Interviewer: A loop tyrosine stands out at this site on an integrase from Betaproteobacteria, possibly one domain of the protein.

The target is: MATRKRTRRKPTWERAYRGHVLWLGKARLGRVTLADRGRYTWEAAGRTGAVDDLAKAKQAVEIAVATADKQLDLSR

The starting minibinder, 80 residues long, is: SRALIDAAERRLRRLLAAGDGDERSRERALNAVLYPLAEVMSEAKVARLQSLAQRRLDGVRDPDEYVRRFRRSLEEVVAQ

Predicted structure:
Amino acid sequence: MATRKRTRRKPTWERAYRGHVLWLGKARLGRVTLADRGRYTWEAAGRTGAVDDLAKAKQAVEIAVATADKQLDLSR
Amino acid sequence: SRALIDAAERRLRRLLAAGDGDERSRERALNAVLYPLAEVMSEAKVARLQSLAQRRLDGVRDPDEYVRRFRRSLEEVVAQ
């Protein structure tokens, strides 16, 4: 059986002024902003937070997006 | 200060007109204006401008309205 899954677009991070934005094509999935004193704020999928490390902020965005996708799949 | 505001507005309008009219192109246009402003304004002021822009410009698709909101936000920051 040759059922070929189409390749899904992958979100990409793009640098922005004092921050980074996670894009799926032209749609903004989330963002990270450098706040005062080296703190990073993040927002995605209706959630927000603050951490002290860029990688942690990006991970938080990715987790929030992945969690929202999973919930949408389950809810129909 | 008026000359700075006028120049930033002109640049934003030009960049929006050159883009595709999507959210990503608007974000790129905004960033392209914010970077040079940081060279002539304090980082604290540009950070406040960015914060205002994130709240006020989000979801605004009309380029004229986008520019009006940006200019107002820049005027507020400069007045501080």

How do they meet?

Designer: Binder helices 2 and 3 surround that tyrosine, Tyr17, while the start of helix 2 covers target Trp23, on a strand. These complexes are computer models, and every binding outcome is predicted from them, not measured.

Interviewer: The first step is R28S in helix 2, where binder Arg28 forms a salt bridge with target Glu14.

Designer: It is predicted to weaken binding. Serine makes no lasting contact, and a new bridge from binder Glu27 to the target's own Arg28 apparently cannot compensate.

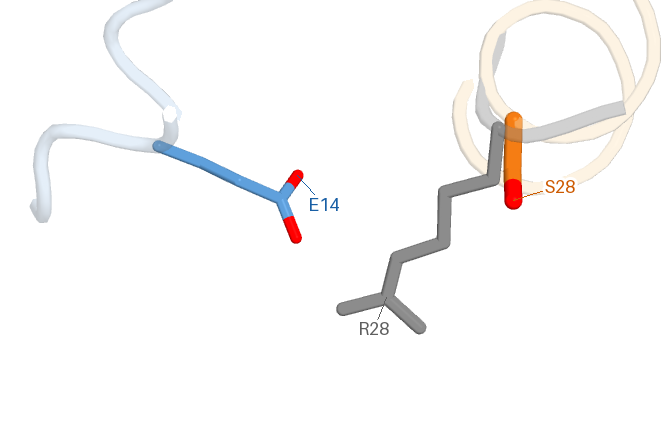
R28S beside target Glu14, with the old side chain gray, the new one orange and target residues blue. Each close-up shows one of several predicted models, with close polar atoms joined by dashes; the text goes by what most predictions agree on, which may be fewer bonds.

Interviewer: What about D22P with R24Y? Binder Asp22, in a loop, touches target Lys26. Arg24, in helix 2, bridges to target Glu14, lies against Trp23 and Lys26, and hydrogen-bonds to the Gly25 backbone.

Designer: The variant is expected to be a much weaker binder. It has no reliable placement, and the two effects cannot be separated.

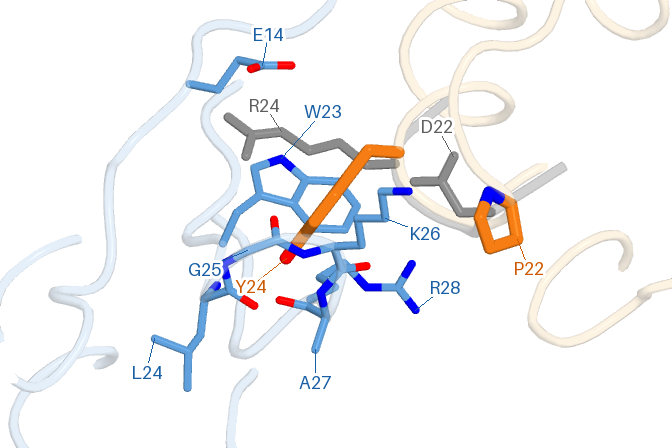
R24Y and D22P overlaid on the earlier pose, near target Glu14, Trp23 and Lys26.

Interviewer: Q54E changes a helix 3 glutamine that touches target Arg31 and hydrogen-bonds to Thr33.

Designer: That is predicted to weaken binding. Both contacts persist, so they don't explain why.

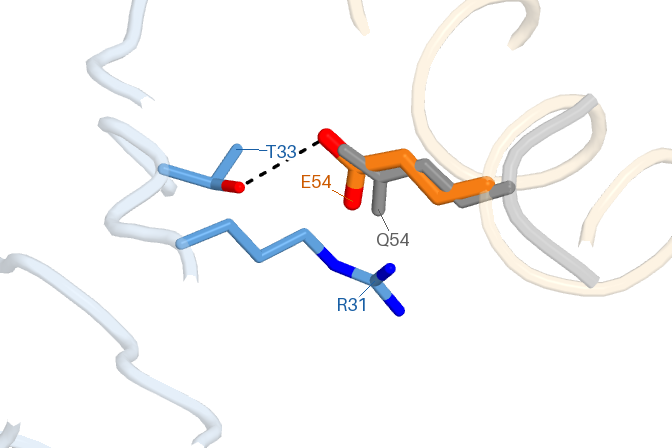
Q54E beside target Arg31 and Thr33.

Interviewer: R24W with Q54W replaces the binder's partners for target Glu14 and Thr33 together.

Designer: A far weaker binder is expected, with no dependable docking. The bulky rings may not fit, though either edit could be responsible.

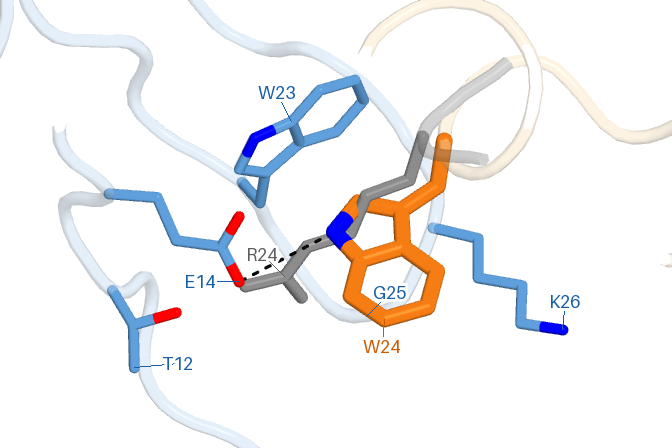
R24W near target Glu14, Trp23 and Lys26.

Interviewer: And E23Y? Glu23, in helix 2, rests against target Trp23 and forms a salt bridge with target Arg28.

Designer: The edit is predicted to weaken binding. Tyrosine only grazes target Trp23 and Lys26. Binder Glu27 picks up the bridge, so poorer packing may be the cost.

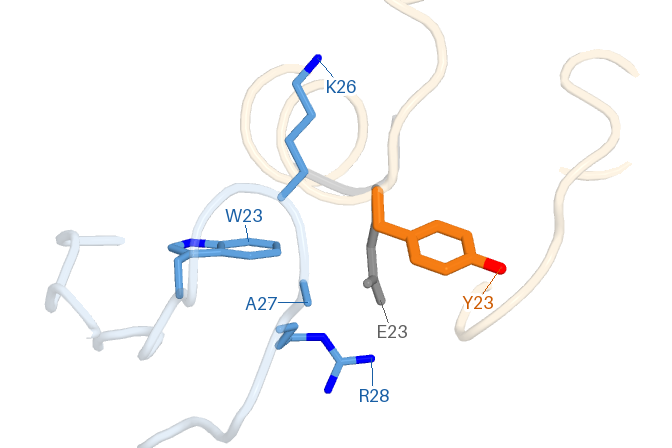
E23Y near target Trp23, Lys26 and Arg28.

Interviewer: D22R comes with N31Y. Binder Asp22 touches target Lys26, while Asn31, in helix 2, meets target Ala16 and hydrogen-bonds to the Tyr17 backbone.

Designer: Together they are predicted to weaken binding greatly, leaving the pose uncertain. Charge repulsion or crowding against the backbone could contribute.

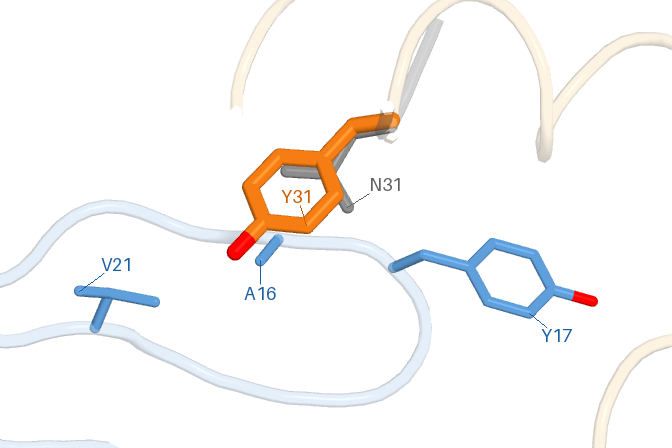
N31Y near target Ala16, Tyr17 and Val21.

Interviewer: R24E alone reverses the charge paired with target Glu14.

Designer: This is expected to be a much weaker binder. No convincing complex emerges, plausibly because two acids would now face each other.

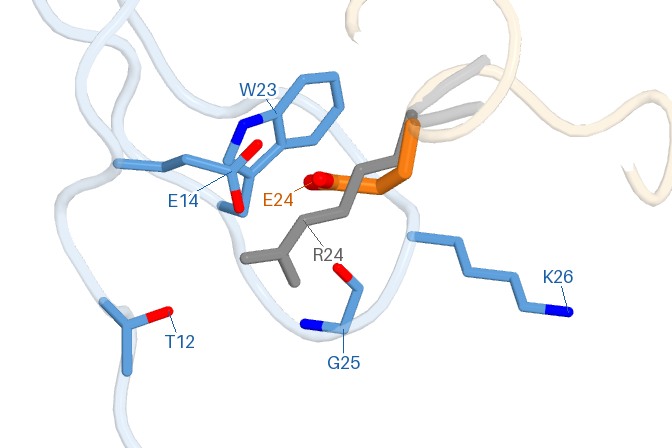
R24E overlaid on the earlier pose, near target Glu14, Trp23 and Lys26.

Interviewer: E23W returns to the glutamate contacting target Trp23 and Arg28.

Designer: Predicted binding is about the same, so the starting design remains the baseline. The new ring lies against target Trp23, and binder Glu27 reaches target Val21, perhaps offsetting the lost salt bridge.

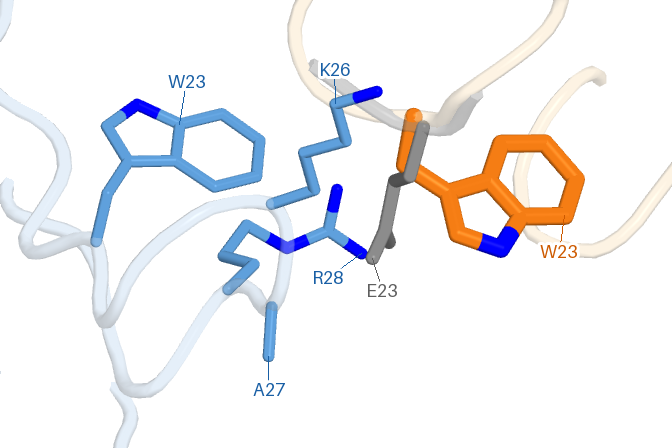
E23W near target Trp23, Lys26 and Arg28.

Interviewer: What about E27Q with Q54I? Glu27, in helix 2, touches target Trp23, and binder Gln54 meets target Arg31 and Thr33.

Designer: The pair is predicted to strengthen binding and enters the baseline. Binder Gln27 still touches Trp23, Ile54 only brushes its two neighbours, and binder Asp58 gains a salt bridge with target Arg31. That bridge may help, but neither edit can take the credit alone.

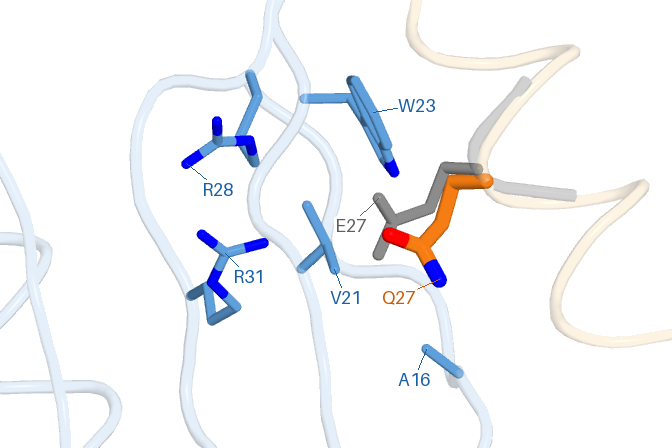
E27Q near target Trp23, Arg28 and Arg31.

Interviewer: S42P alters a binder loop residue with no persistent target contact.

Designer: A stronger binder is expected, and the edit is kept. Proline makes no persistent contact either; it may stiffen the loop between helices 2 and 3.

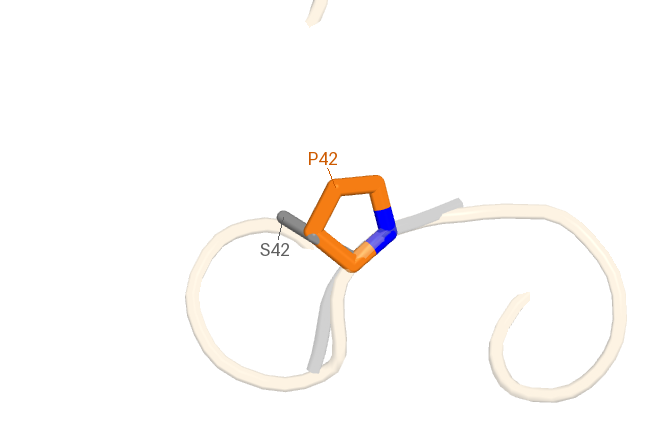
S42P, with no target residue close enough to draw.

Interviewer: L34F enlarges a helix 2 leucine lying against target Tyr17.

Designer: It is predicted to weaken binding. Phenylalanine keeps that contact, but binder Tyr35 loses the baseline's hydrogen bonds to target Arg15 and the Ala16 backbone, suggesting that the ring displaces its neighbour.

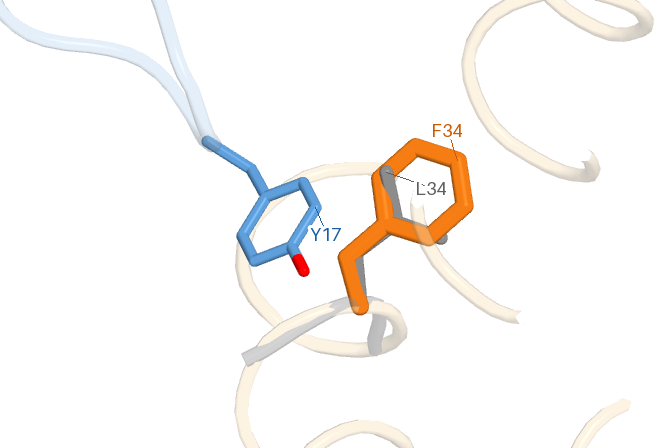
L34F beside target Tyr17.

Interviewer: A38T and A47I change alanines in helices 2 and 3, touching target Tyr17 and Arg18 respectively.

Designer: This variant is expected to be a weaker binder. Both contacts survive, but binder Tyr35 loses its bond to target Arg15. One or both branched side chains may shift the fit.

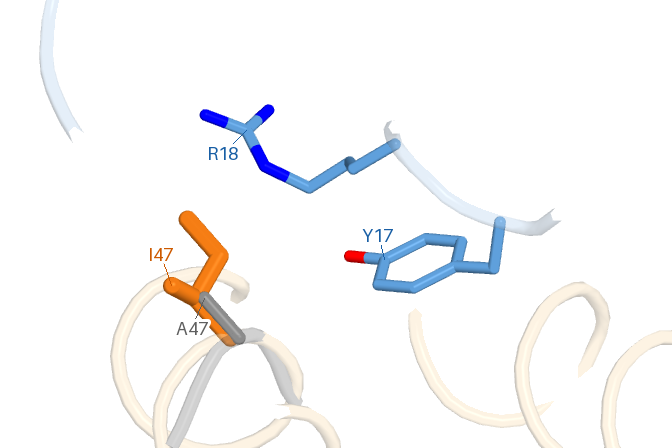
A47I near target Tyr17 and Arg18.

Interviewer: R24F puts a plain aromatic ring where arginine meets target Glu14, Trp23, Gly25 and Lys26.

Designer: That is predicted to weaken binding sharply. The ring touches Glu14, Trp23 and Lys26, and nearby contacts rearrange, including a new bridge from binder Asp22 to Lys26. Packing apparently cannot replace arginine's salt bridge and backbone hydrogen bond.

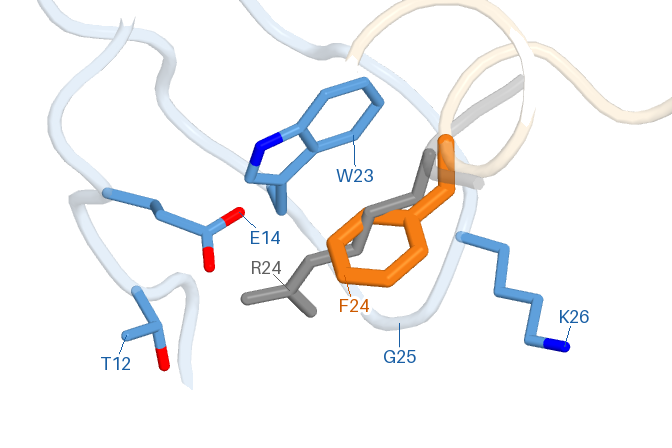
R24F near target Glu14, Trp23, Gly25 and Lys26.

Interviewer: And R24N with R28N, replacing both arginines that pair with target Glu14?

Designer: A far weaker binder is expected, with no trustworthy pose. Short, neutral asparagines probably leave that acid without a partner.

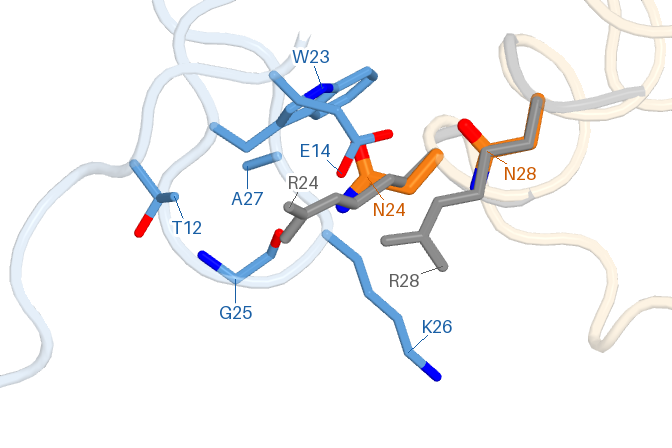
R24N and R28N overlaid on the earlier pose, near target Glu14 and Trp23.

Interviewer: This step combines R24V and L34F, at the contacts with target Glu14 and Tyr17.

Designer: It is predicted to weaken binding greatly, and the placement is unresolved. L34F alone costs less, which suggests that losing Arg24 adds to the damage.

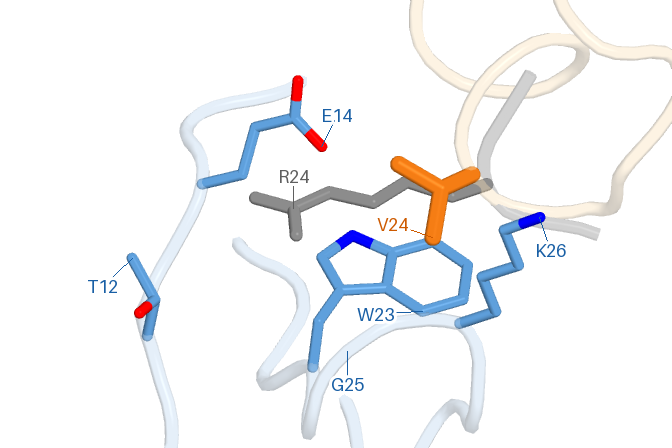
R24V near target Glu14, Trp23 and Lys26.

Interviewer: Q50N shortens a helix 3 glutamine that touches target Tyr17 and hydrogen-bonds to its backbone.

Designer: The result is expected to be a stronger binder and becomes the baseline. Asparagine keeps both contacts, and binder Gln27 gains a hydrogen bond to target Arg31. Binder Asp58 loses its bridge to Arg31 but also escapes the like charge of target Glu43. The shorter amide may seat the helices better.

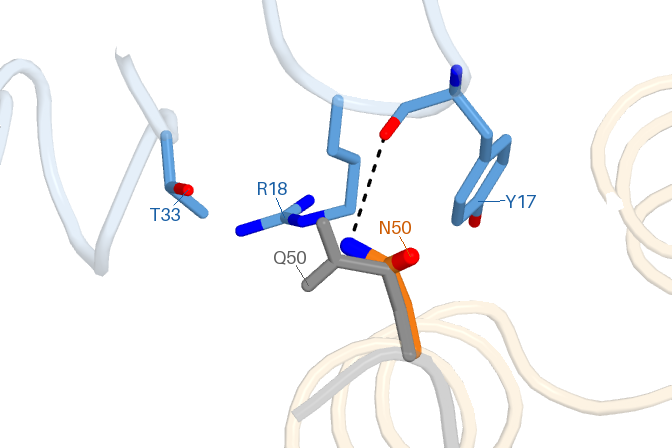
Q50N near target Tyr17, Arg18 and Thr33.

Interviewer: E23Q neutralizes the glutamate that touches target Trp23 and bridges to target Arg28.

Designer: Binding is predicted to be essentially unchanged, so the baseline stays. Glutamine still meets Trp23 and hydrogen-bonds to the target Arg28 backbone, while binder Gln27 loses its bond to target Arg31. These changes may roughly cancel.

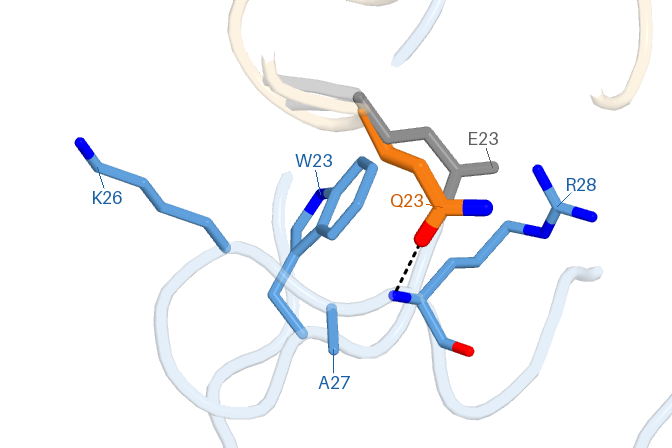
E23Q near target Trp23, Lys26 and Arg28.

Interviewer: Which design comes out best overall?

Designer: The one carrying E27Q, S42P, Q50N and Q54I. It has a confidently modelled interface and is expected to be a much stronger binder than the starting design.

Its sequence is: SRALIDAAERRLRRLLAAGDGDERSRQRALNAVLYPLAEVMPEAKVARLNSLAIRRLDGVRDPDEYVRRFRRSLEEVVAQ

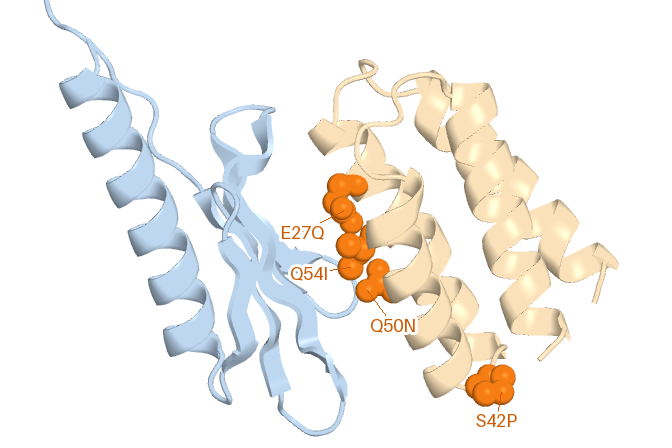
The whole final complex, target pale blue and binder pale orange, with side chains that differ from the start as orange spheres.

Interviewer: So what does this target want from a binder?

Designer: Above all, the predictions favor arginine at binder position 24, pairing with target Glu14, covering Trp23 and bonding to the Gly25 backbone. Every variant replacing it is predicted to bind far more weakly. Binder Arg28 usefully gives Glu14 a second partner.

Around target Tyr17, they favor binder amides Asn31 and Asn50 bonding to the backbone, with Leu34, Tyr35, Ala38 and Val46 supplying packing. Avoid phenylalanine at 34, or enlarging 38 and 47 together.

Binder position 23 accepts glutamate, glutamine or tryptophan, which all keep contact with target Trp23, whereas tyrosine fares worse. Elsewhere in the binder, the predictions favor neutral Gln27 together with hydrophobic Ile54, proline at loop position 42, and avoiding glutamate at 54.